User: How does this antibody Fv sit on its target, the Shewanella sulfurtransferase complex subunit TusB?

Target: MILHLIKDTPANSSALNTCLRYARKQTDSILLSGNAVNCLLQAEVLAHLADYKIYVSQEDVAARGLTRFLKQIEQVNYSEFVALSLKYDKVISW

Starting design: VH: EVQLVESGGGLVQPGGSLRLSCAASGFTISKYLMHWVRQAPGKGLEWVASISAKNDDTSYADSVKGRFTISADTSKNTAYLQMNSLRAEDTAVYYCARRRQPLFTTLGYNALLYWGQGTLVTVSS VL: DIQMTQSPSSLSASVGDRVTITCRASQSIGVFLAWYQQKPGSAPSLLIYSATKLQSGVPSRFSGSRSGTDFTLTISSLQPEDFATYYCQQNQLSWVFTFGQGTKVEIK

Modelled complex:
């Protein structure tokens, strides 16, 4: 079980696409933080994530004014992130 | 077994009020989005309102904003629709429905899997 | 708000026919679309979720597909129990949910 971290995805970045080639839908989860949380406003990006369990950083979502737009995605603060990471065999940053 | 049972429908005059109830069993409503969907006689389905009882977040269709209030009582495992300032065009069967998957699961599962039997609201003079 | 334009509004078909119903979204909704069947006097029932995924217990003659903002429900070989009204629904994360107008499938 792997927790995949995606922090900052600049325009045309392959980090999300590369992550999705390796992420397993049944066992792995994806956490978005930093500027990567903005990608979740795009319906086509959400389509690629539709079958995954995803989390977002509460702090990064709030800092960008996105809290109400991402209500259906589990928002985790830093201490919840630490607890979450302990549930997985590995944490991989992309 | 998941069940949703609506009640509280009836005949009411224009400008009147009704409160609909959706008693849920077989699951905990605080874990799911709950919805009201209506269907006027001989017409299609219209989404009315949604609630997350966990964080008390709500959303409404433009046609009912300011007149209808969705709420939930987690201790009774029941969702409600308070309907005020009723109009003839509010005449419909009102269904309670539940999201397929719990909150905070995969994104692609927002579909409405469980539906109640519906309760009829008739707004007529 | 996202508008869902469903067509046709009605059709007549015979048992064994291939039936196709379409729904067009006014903007991109990704894969966040469901299809429902409703028989007279009953609540709707879920057929397809996430545009293409078959709900458990639904016969495999039902399928969903997507091309951009165009969504299609197909019944490969119509059965007597399939005479009903069908609705699409967009269910994007915005918490505003929109149904198509419905398609009534009648016996020819």

Advisor: Every structure and binding effect here is computed, not measured. Numbering is sequential along each chain.

The VH CDR3 loop lies across target Ala50 to Ile54 and Gln72 to Glu74. VL CDR1 faces the target helix carrying Glu44, Leu46 and Ala47, while VL CDR3 reaches target Gln72. VL Lys53 and Arg66 form salt bridges with target Asp51 and Glu44, respectively. This design is the parent sequence until a variant improves on it.

User: VH Thr106 rests against target Asp51 and Tyr52. Would dropping Thr106Ser from the panel mean missing a better binder?

Advisor: No, predicted binding is about the same, so the parent sequence stays. Serine keeps the Asp51 contact and loses Tyr52, suggesting that threonine's methyl adds little.

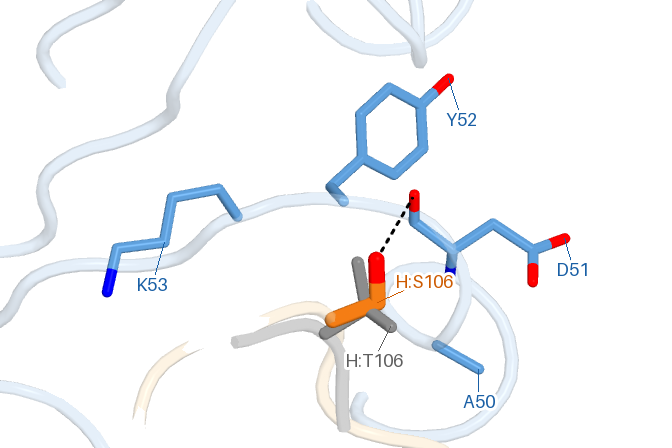
VH Thr106Ser, with the old side chain gray, the new one orange, and target Ala50, Asp51, Tyr52 and Lys53 blue. In every panel, a dashed line is a polar contact in that particular model; the description keeps to bonds found in a majority of the models.

User: VL Gly30 grazes target Ala43, Glu44 and Ala47, while VL Leu93 nestles against target Leu46, Gln72 and Ile73. True or false: Gly30Asn with Leu93Ile changes binding very little.

Advisor: False; predicted binding deteriorates sharply, and no reliable pose emerges. Crowding at the glycine or a misfit of the β-branched isoleucine could be responsible.

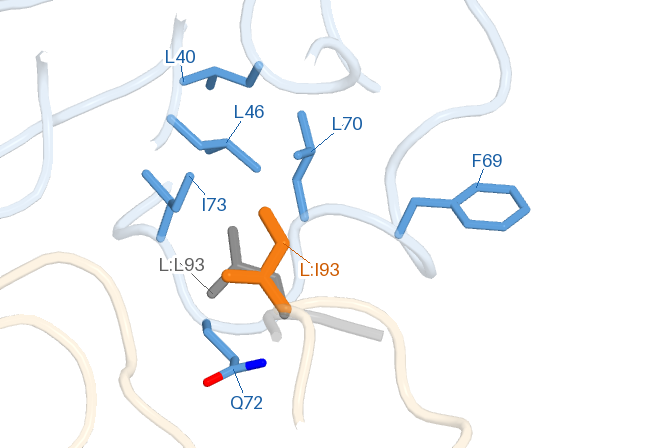
VL Leu93Ile near target Leu46, Gln72 and Ile73.

User: VH Leu107 contacts target Leu49, Ala50, Ile54 and Ile73. Would the Leu107Gly variant outcompete the parent sequence?

Advisor: No, it is predicted to lose badly. Its backbone hydrogen bond to Ala50 survives, but the side-chain packing disappears, as does VH Gly108's bond to Ala50. Leucine probably anchors the loop in this hydrophobic patch.

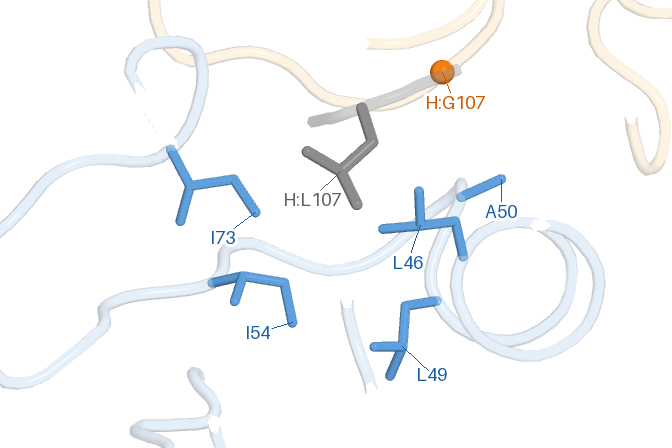
VH Leu107Gly among target Leu49, Ala50, Ile54 and Ile73.

User: VH Thr106 meets target Asp51 and Tyr52, and VL Phe32 meets target Leu46. Would I miss a better binder by skipping Thr106Asn with Phe32Tyr?

Advisor: No, skip it; modelled binding declines. Asparagine hydrogen-bonds to the Asp51 backbone, and tyrosine to that of Leu46. These bonds may not repay the cost of stripping water from polar groups, though neither swap is isolated.

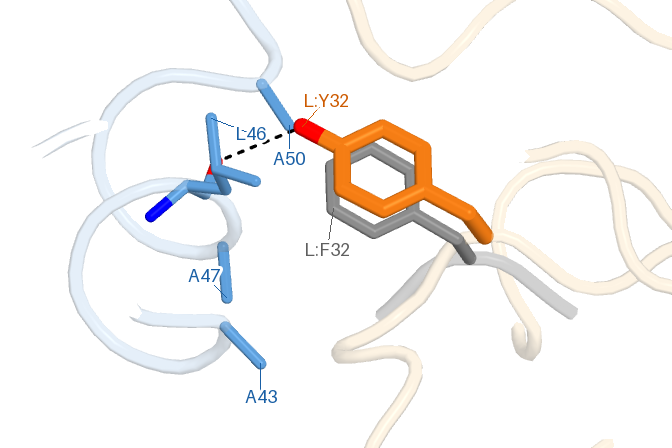
VL Phe32Tyr beside target Ala43, Leu46, Ala47 and Ala50.

User: VH Phe104 lies on target Gln72, Ile73 and Glu74, its backbone bonded to target Lys53. True or false: Phe104Tyr makes little difference.

Advisor: False; predicted binding improves, and this becomes the parent sequence. Tyrosine keeps those contacts, while VH Tyr109 gains a hydrogen bond to target Asp51 and VL Phe32 reaches target Ala50. The hydroxyl may suit this partly polar surface, although it has no evident bonding partner.

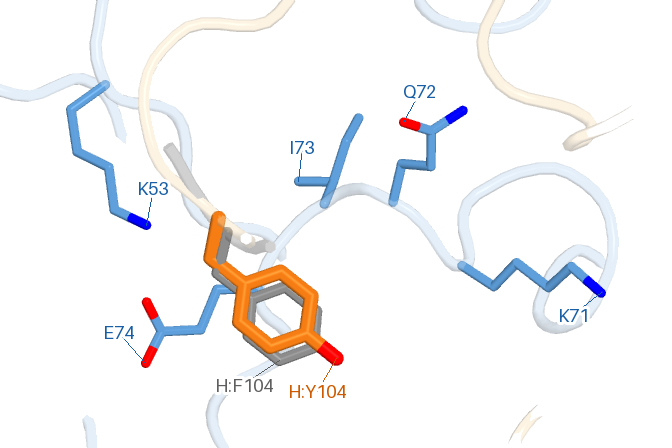
VH Phe104Tyr with target Lys53, Gln72, Ile73 and Glu74.

User: VL Lys53 pairs with target Asp51. Would Lys53Arg beat the new parent sequence?

Advisor: No, it would be expected to lose. Arginine makes the same salt bridge, so the contacts leave the decline unexplained.

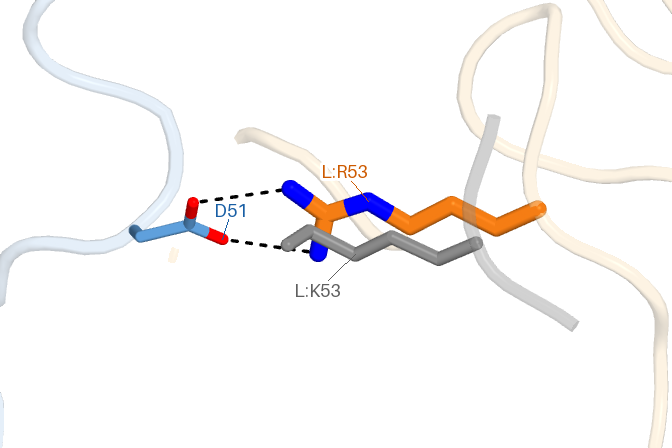
VL Lys53Arg opposite target Asp51.

User: Another variant repeats VL Lys53Arg at that bridge and adds VL Trp95Phe, where tryptophan leans on target Lys71 and Gln72. Would dropping it cost me a better binder?

Advisor: No, drop it; computed binding declines. Phenylalanine retains both contacts and arginine retains the bridge, but now sits near the positive target Lys25. Repulsion may contribute, and since the arginine swap fares worse alone, phenylalanine's effect is unclear.

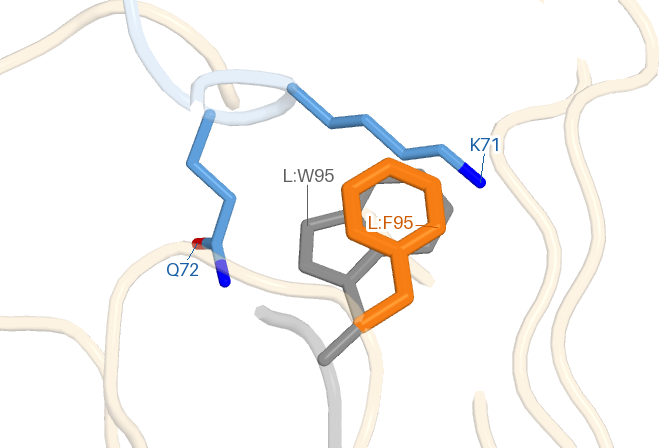
VL Trp95Phe beside target Lys71 and Gln72.

User: VH Asp57 brushes target Lys71, and VL Phe32 covers target Leu46, Ala47 and Ala50. True or false: Asp57Ser with Phe32Tyr hardly affects binding.

Advisor: False; predicted binding falls steeply, with no dependable pose to inspect. Removing a negative charge near lysine or adding a hydroxyl against a nonpolar surface could each hurt.

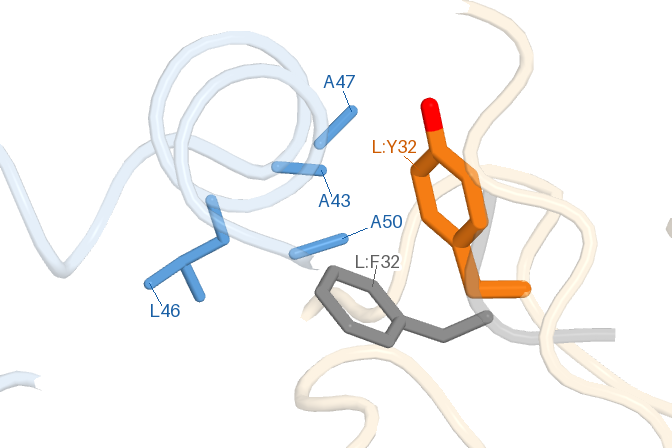
VL Phe32Tyr with target Leu46, Ala47 and Ala50.

User: VL Val31 sits on target Ala47. Would Val31Ile outcompete the parent sequence?

Advisor: No, the prediction has it losing. Isoleucine still meets Ala47, but VL Phe32 loses target Ala50, VH Thr106 loses target Tyr52, and VL Gln92 loses its backbone bond to target Gln72. The extra bulk may nudge the interface out of place.

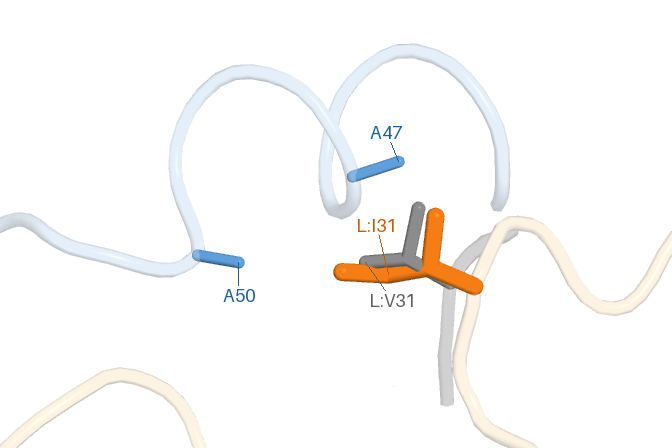
VL Val31Ile near target Ala47 and Ala50.

User: VH Gly108 bonds backbone to backbone with target Ala50, while VL Ser50 has no consistent partner. I'm tempted to drop Gly108Pro with Ser50Asn. Would I miss an improvement?

Advisor: No, binding is predicted to weaken. Proline contacts target Gln72 but loses the Ala50 bond, and asparagine only skims Ala50. Proline's rigid backbone and missing amide hydrogen are plausible causes, though the swaps come together.

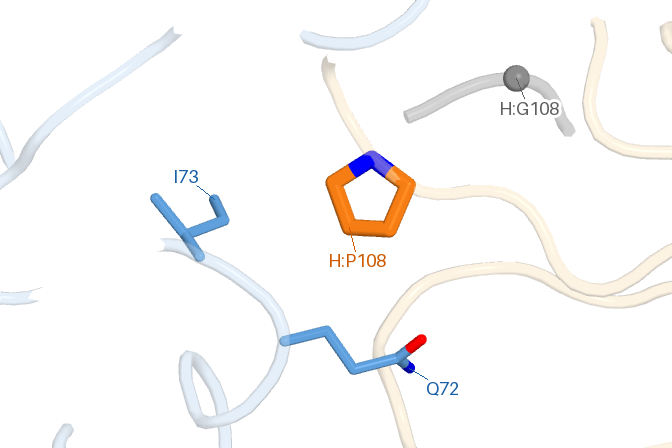
VH Gly108Pro by target Gln72 and Ile73, with the old binder overlaid on the new pose.

User: VH Tyr104 covers target Gln72 to Glu74, and VL Gly30 grazes the helix around target Glu44. True or false: Tyr104Pro with Gly30Asp changes little.

Advisor: False; computed binding is far worse, and the pose is uncertain. Proline removes the aromatic ring and constrains the backbone, while aspartate may repel Glu44.

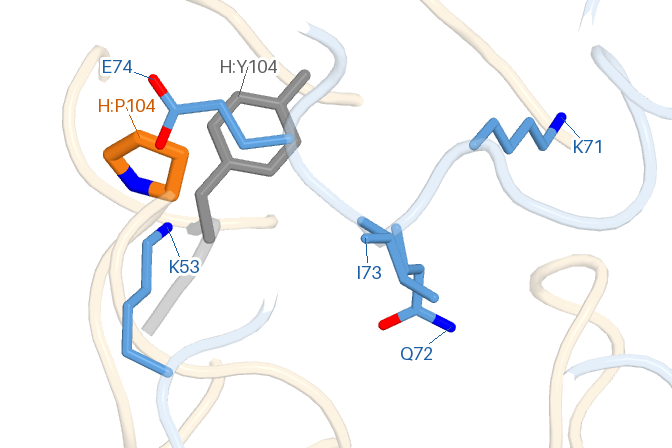
VH Tyr104Pro near target Lys53 and Gln72 to Glu74, with the variant overlaid on the earlier design's pose.

User: VH Thr58 bonds through its backbone to target Lys71, and VL Phe32 spans target Leu46, Ala47 and Ala50. Would Thr58Ile with Phe32Tyr beat the parent sequence?

Advisor: No, it is expected to lose by a wide margin. Isoleucine merely brushes Lys71, and tyrosine bonds to the Leu46 backbone but leaves both alanines. Every variant carrying Phe32Tyr fares worse, which casts suspicion on the hydroxyl without isolating it.

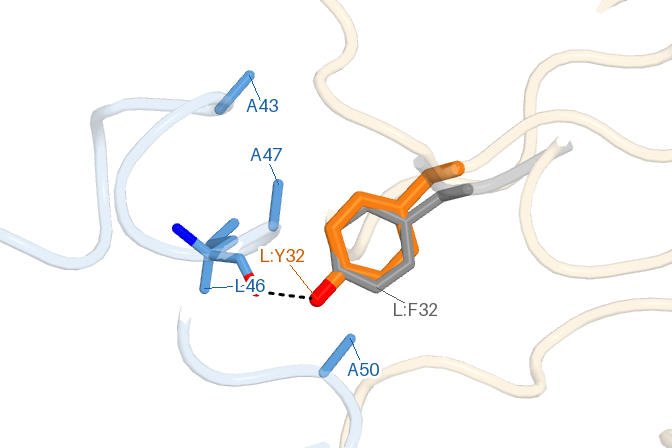
VL Phe32Tyr alongside target Ala43, Leu46, Ala47 and Ala50.

User: VH Asp57 just reaches target Lys71, and VL Leu93 fits against target Leu46, Gln72 and Ile73. Would omitting Asp57Asn with Leu93Phe forfeit a better binder?

Advisor: No, modelled binding declines. Asparagine stays marginal, and phenylalanine makes only glancing contacts with target Leu40, Leu46, Phe69 and Gln72. The ring may fit poorly, though the lost charge could also matter.

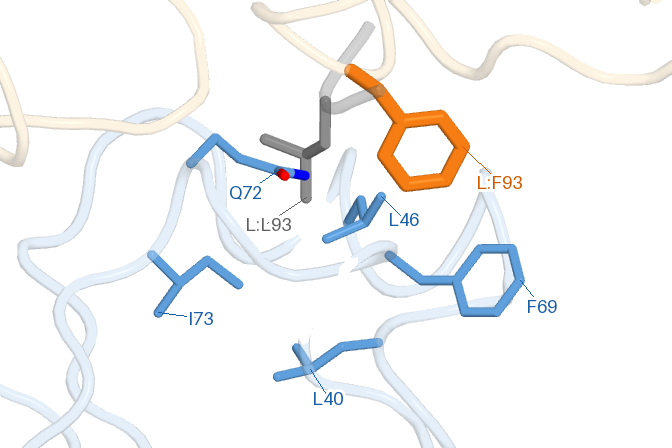
VL Leu93Phe among target Leu40, Leu46, Phe69, Gln72 and Ile73.

User: VH Ser59 has no lasting target contact, while VH Tyr104 lies along target Gln72 to Glu74. True or false: Ser59Val with Tyr104Arg leaves binding much the same.

Advisor: False; predicted binding drops greatly, without a trustworthy pose. Flexible, charged arginine may be a poor substitute for the ring, but valine's share is unknown.

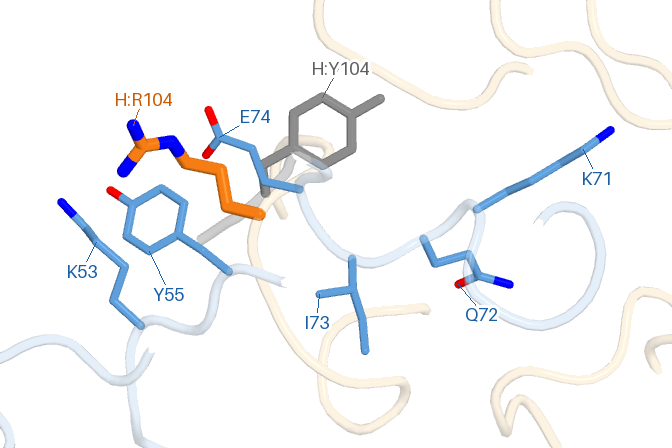
VH Tyr104Arg near target Lys53, Tyr55 and Gln72 to Glu74.

User: VH Tyr109 hydrogen-bonds to target Asp51, and the VL Gln92 backbone to target Gln72. Would Tyr109Lys with Gln92Leu outcompete the parent sequence?

Advisor: Yes, it is predicted to, and both swaps carry forward. Lysine finds no stable partner, while leucine keeps the backbone bond and adds packing against target Ala43. Target Gln72 gains hydrogen bonds from VL Ser94 and loses one from VH Asn110. The new nonpolar contact and rearranged bonds may explain the gain, but neither swap earns sole credit.

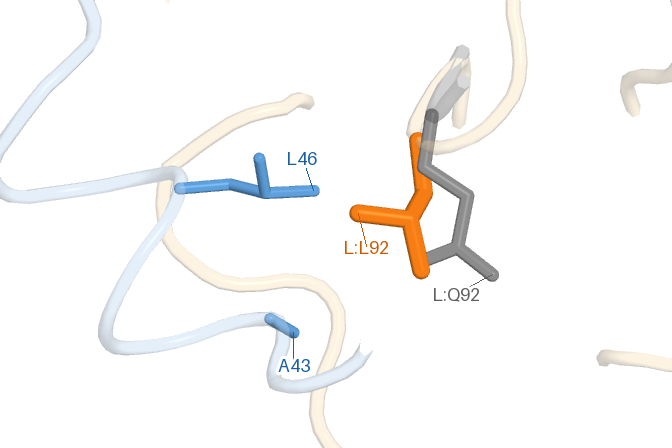
VL Gln92Leu beside target Ala43 and Leu46.

User: With VL Leu92 now against target Ala43, would dropping Leu92Asn mean missing a better binder?

Advisor: No, drop it; predicted binding declines. Asparagine keeps the backbone bond to target Gln72 but loses Ala43, and VL Ser94's bonds disappear, although VL Leu93 regains packing. This suggests that a nonpolar side chain suits VL position 92.

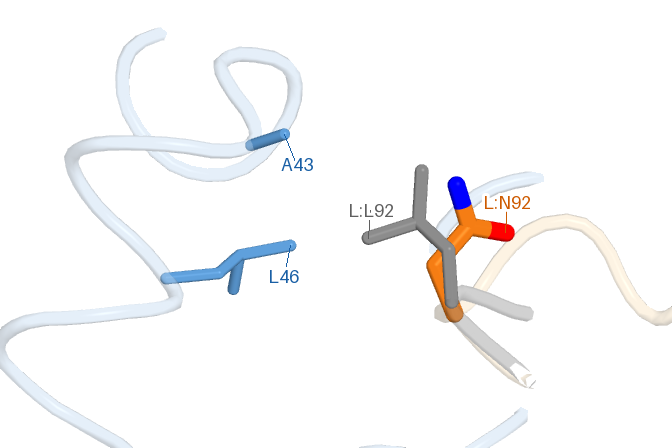
VL Leu92Asn near target Ala43 and Leu46.

User: VL Ser94 bonds to target Gln72 through both backbone and side chain. True or false: Ser94Gly changes binding very little.

Advisor: True, as modelled, so the parent sequence stays. Glycine scarcely reaches Gln72, while VH Ser59 gains a hydrogen bond to target Lys71. That may compensate, or serine's bonds may be worth little.

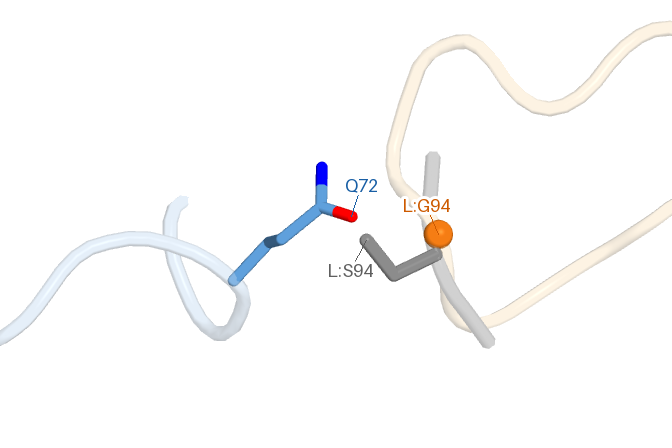
VL Ser94Gly next to target Gln72.

User: Which design comes out best overall?

Advisor: The variant carrying VH Phe104Tyr, VH Tyr109Lys and VL Gln92Leu is predicted to bind far better than the starting design, with a confidently modelled interface.

Final design: VH: EVQLVESGGGLVQPGGSLRLSCAASGFTISKYLMHWVRQAPGKGLEWVASISAKNDDTSYADSVKGRFTISADTSKNTAYLQMNSLRAEDTAVYYCARRRQPLYTTLGKNALLYWGQGTLVTVSS VL: DIQMTQSPSSLSASVGDRVTITCRASQSIGVFLAWYQQKPGSAPSLLIYSATKLQSGVPSRFSGSRSGTDFTLTISSLQPEDFATYYCQQNLLSWVFTFGQGTKVEIK

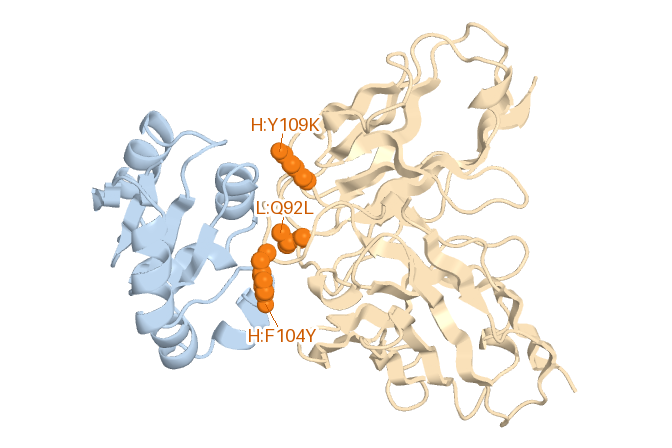
The whole final complex, with the target pale blue, the binder pale orange, and side chains that differ from the start as orange spheres.

User: What does this target want from a binder?

Advisor: The predictions favor a hydrophobic anchor, VH Leu107, against target Ile73, and an aromatic ring at VH position 104, preferably tyrosine, over target Gln72 to Glu74. They also favor keeping the backbone bonds from VH Leu107 and Gly108 to target Ala50. Along the target helix they prefer closely fitting nonpolar side chains, VL Val31, Phe32 and Leu92, with lysine rather than arginine at VL position 53 to pair with target Asp51.

VH Thr106 tolerates serine, and VL Ser94 tolerates glycine. The predictions argue against stripping VH Leu107, enlarging VL Val31 or putting asparagine at VL position 92. Less certainly, because those swaps come in pairs, they discourage a hydroxyl on VL Phe32, proline at VH position 108, losing the ring at VH position 104, and replacing VL Gly30, VL Leu93 or VH Asp57, which forms a salt bridge with target Lys71 in the final design.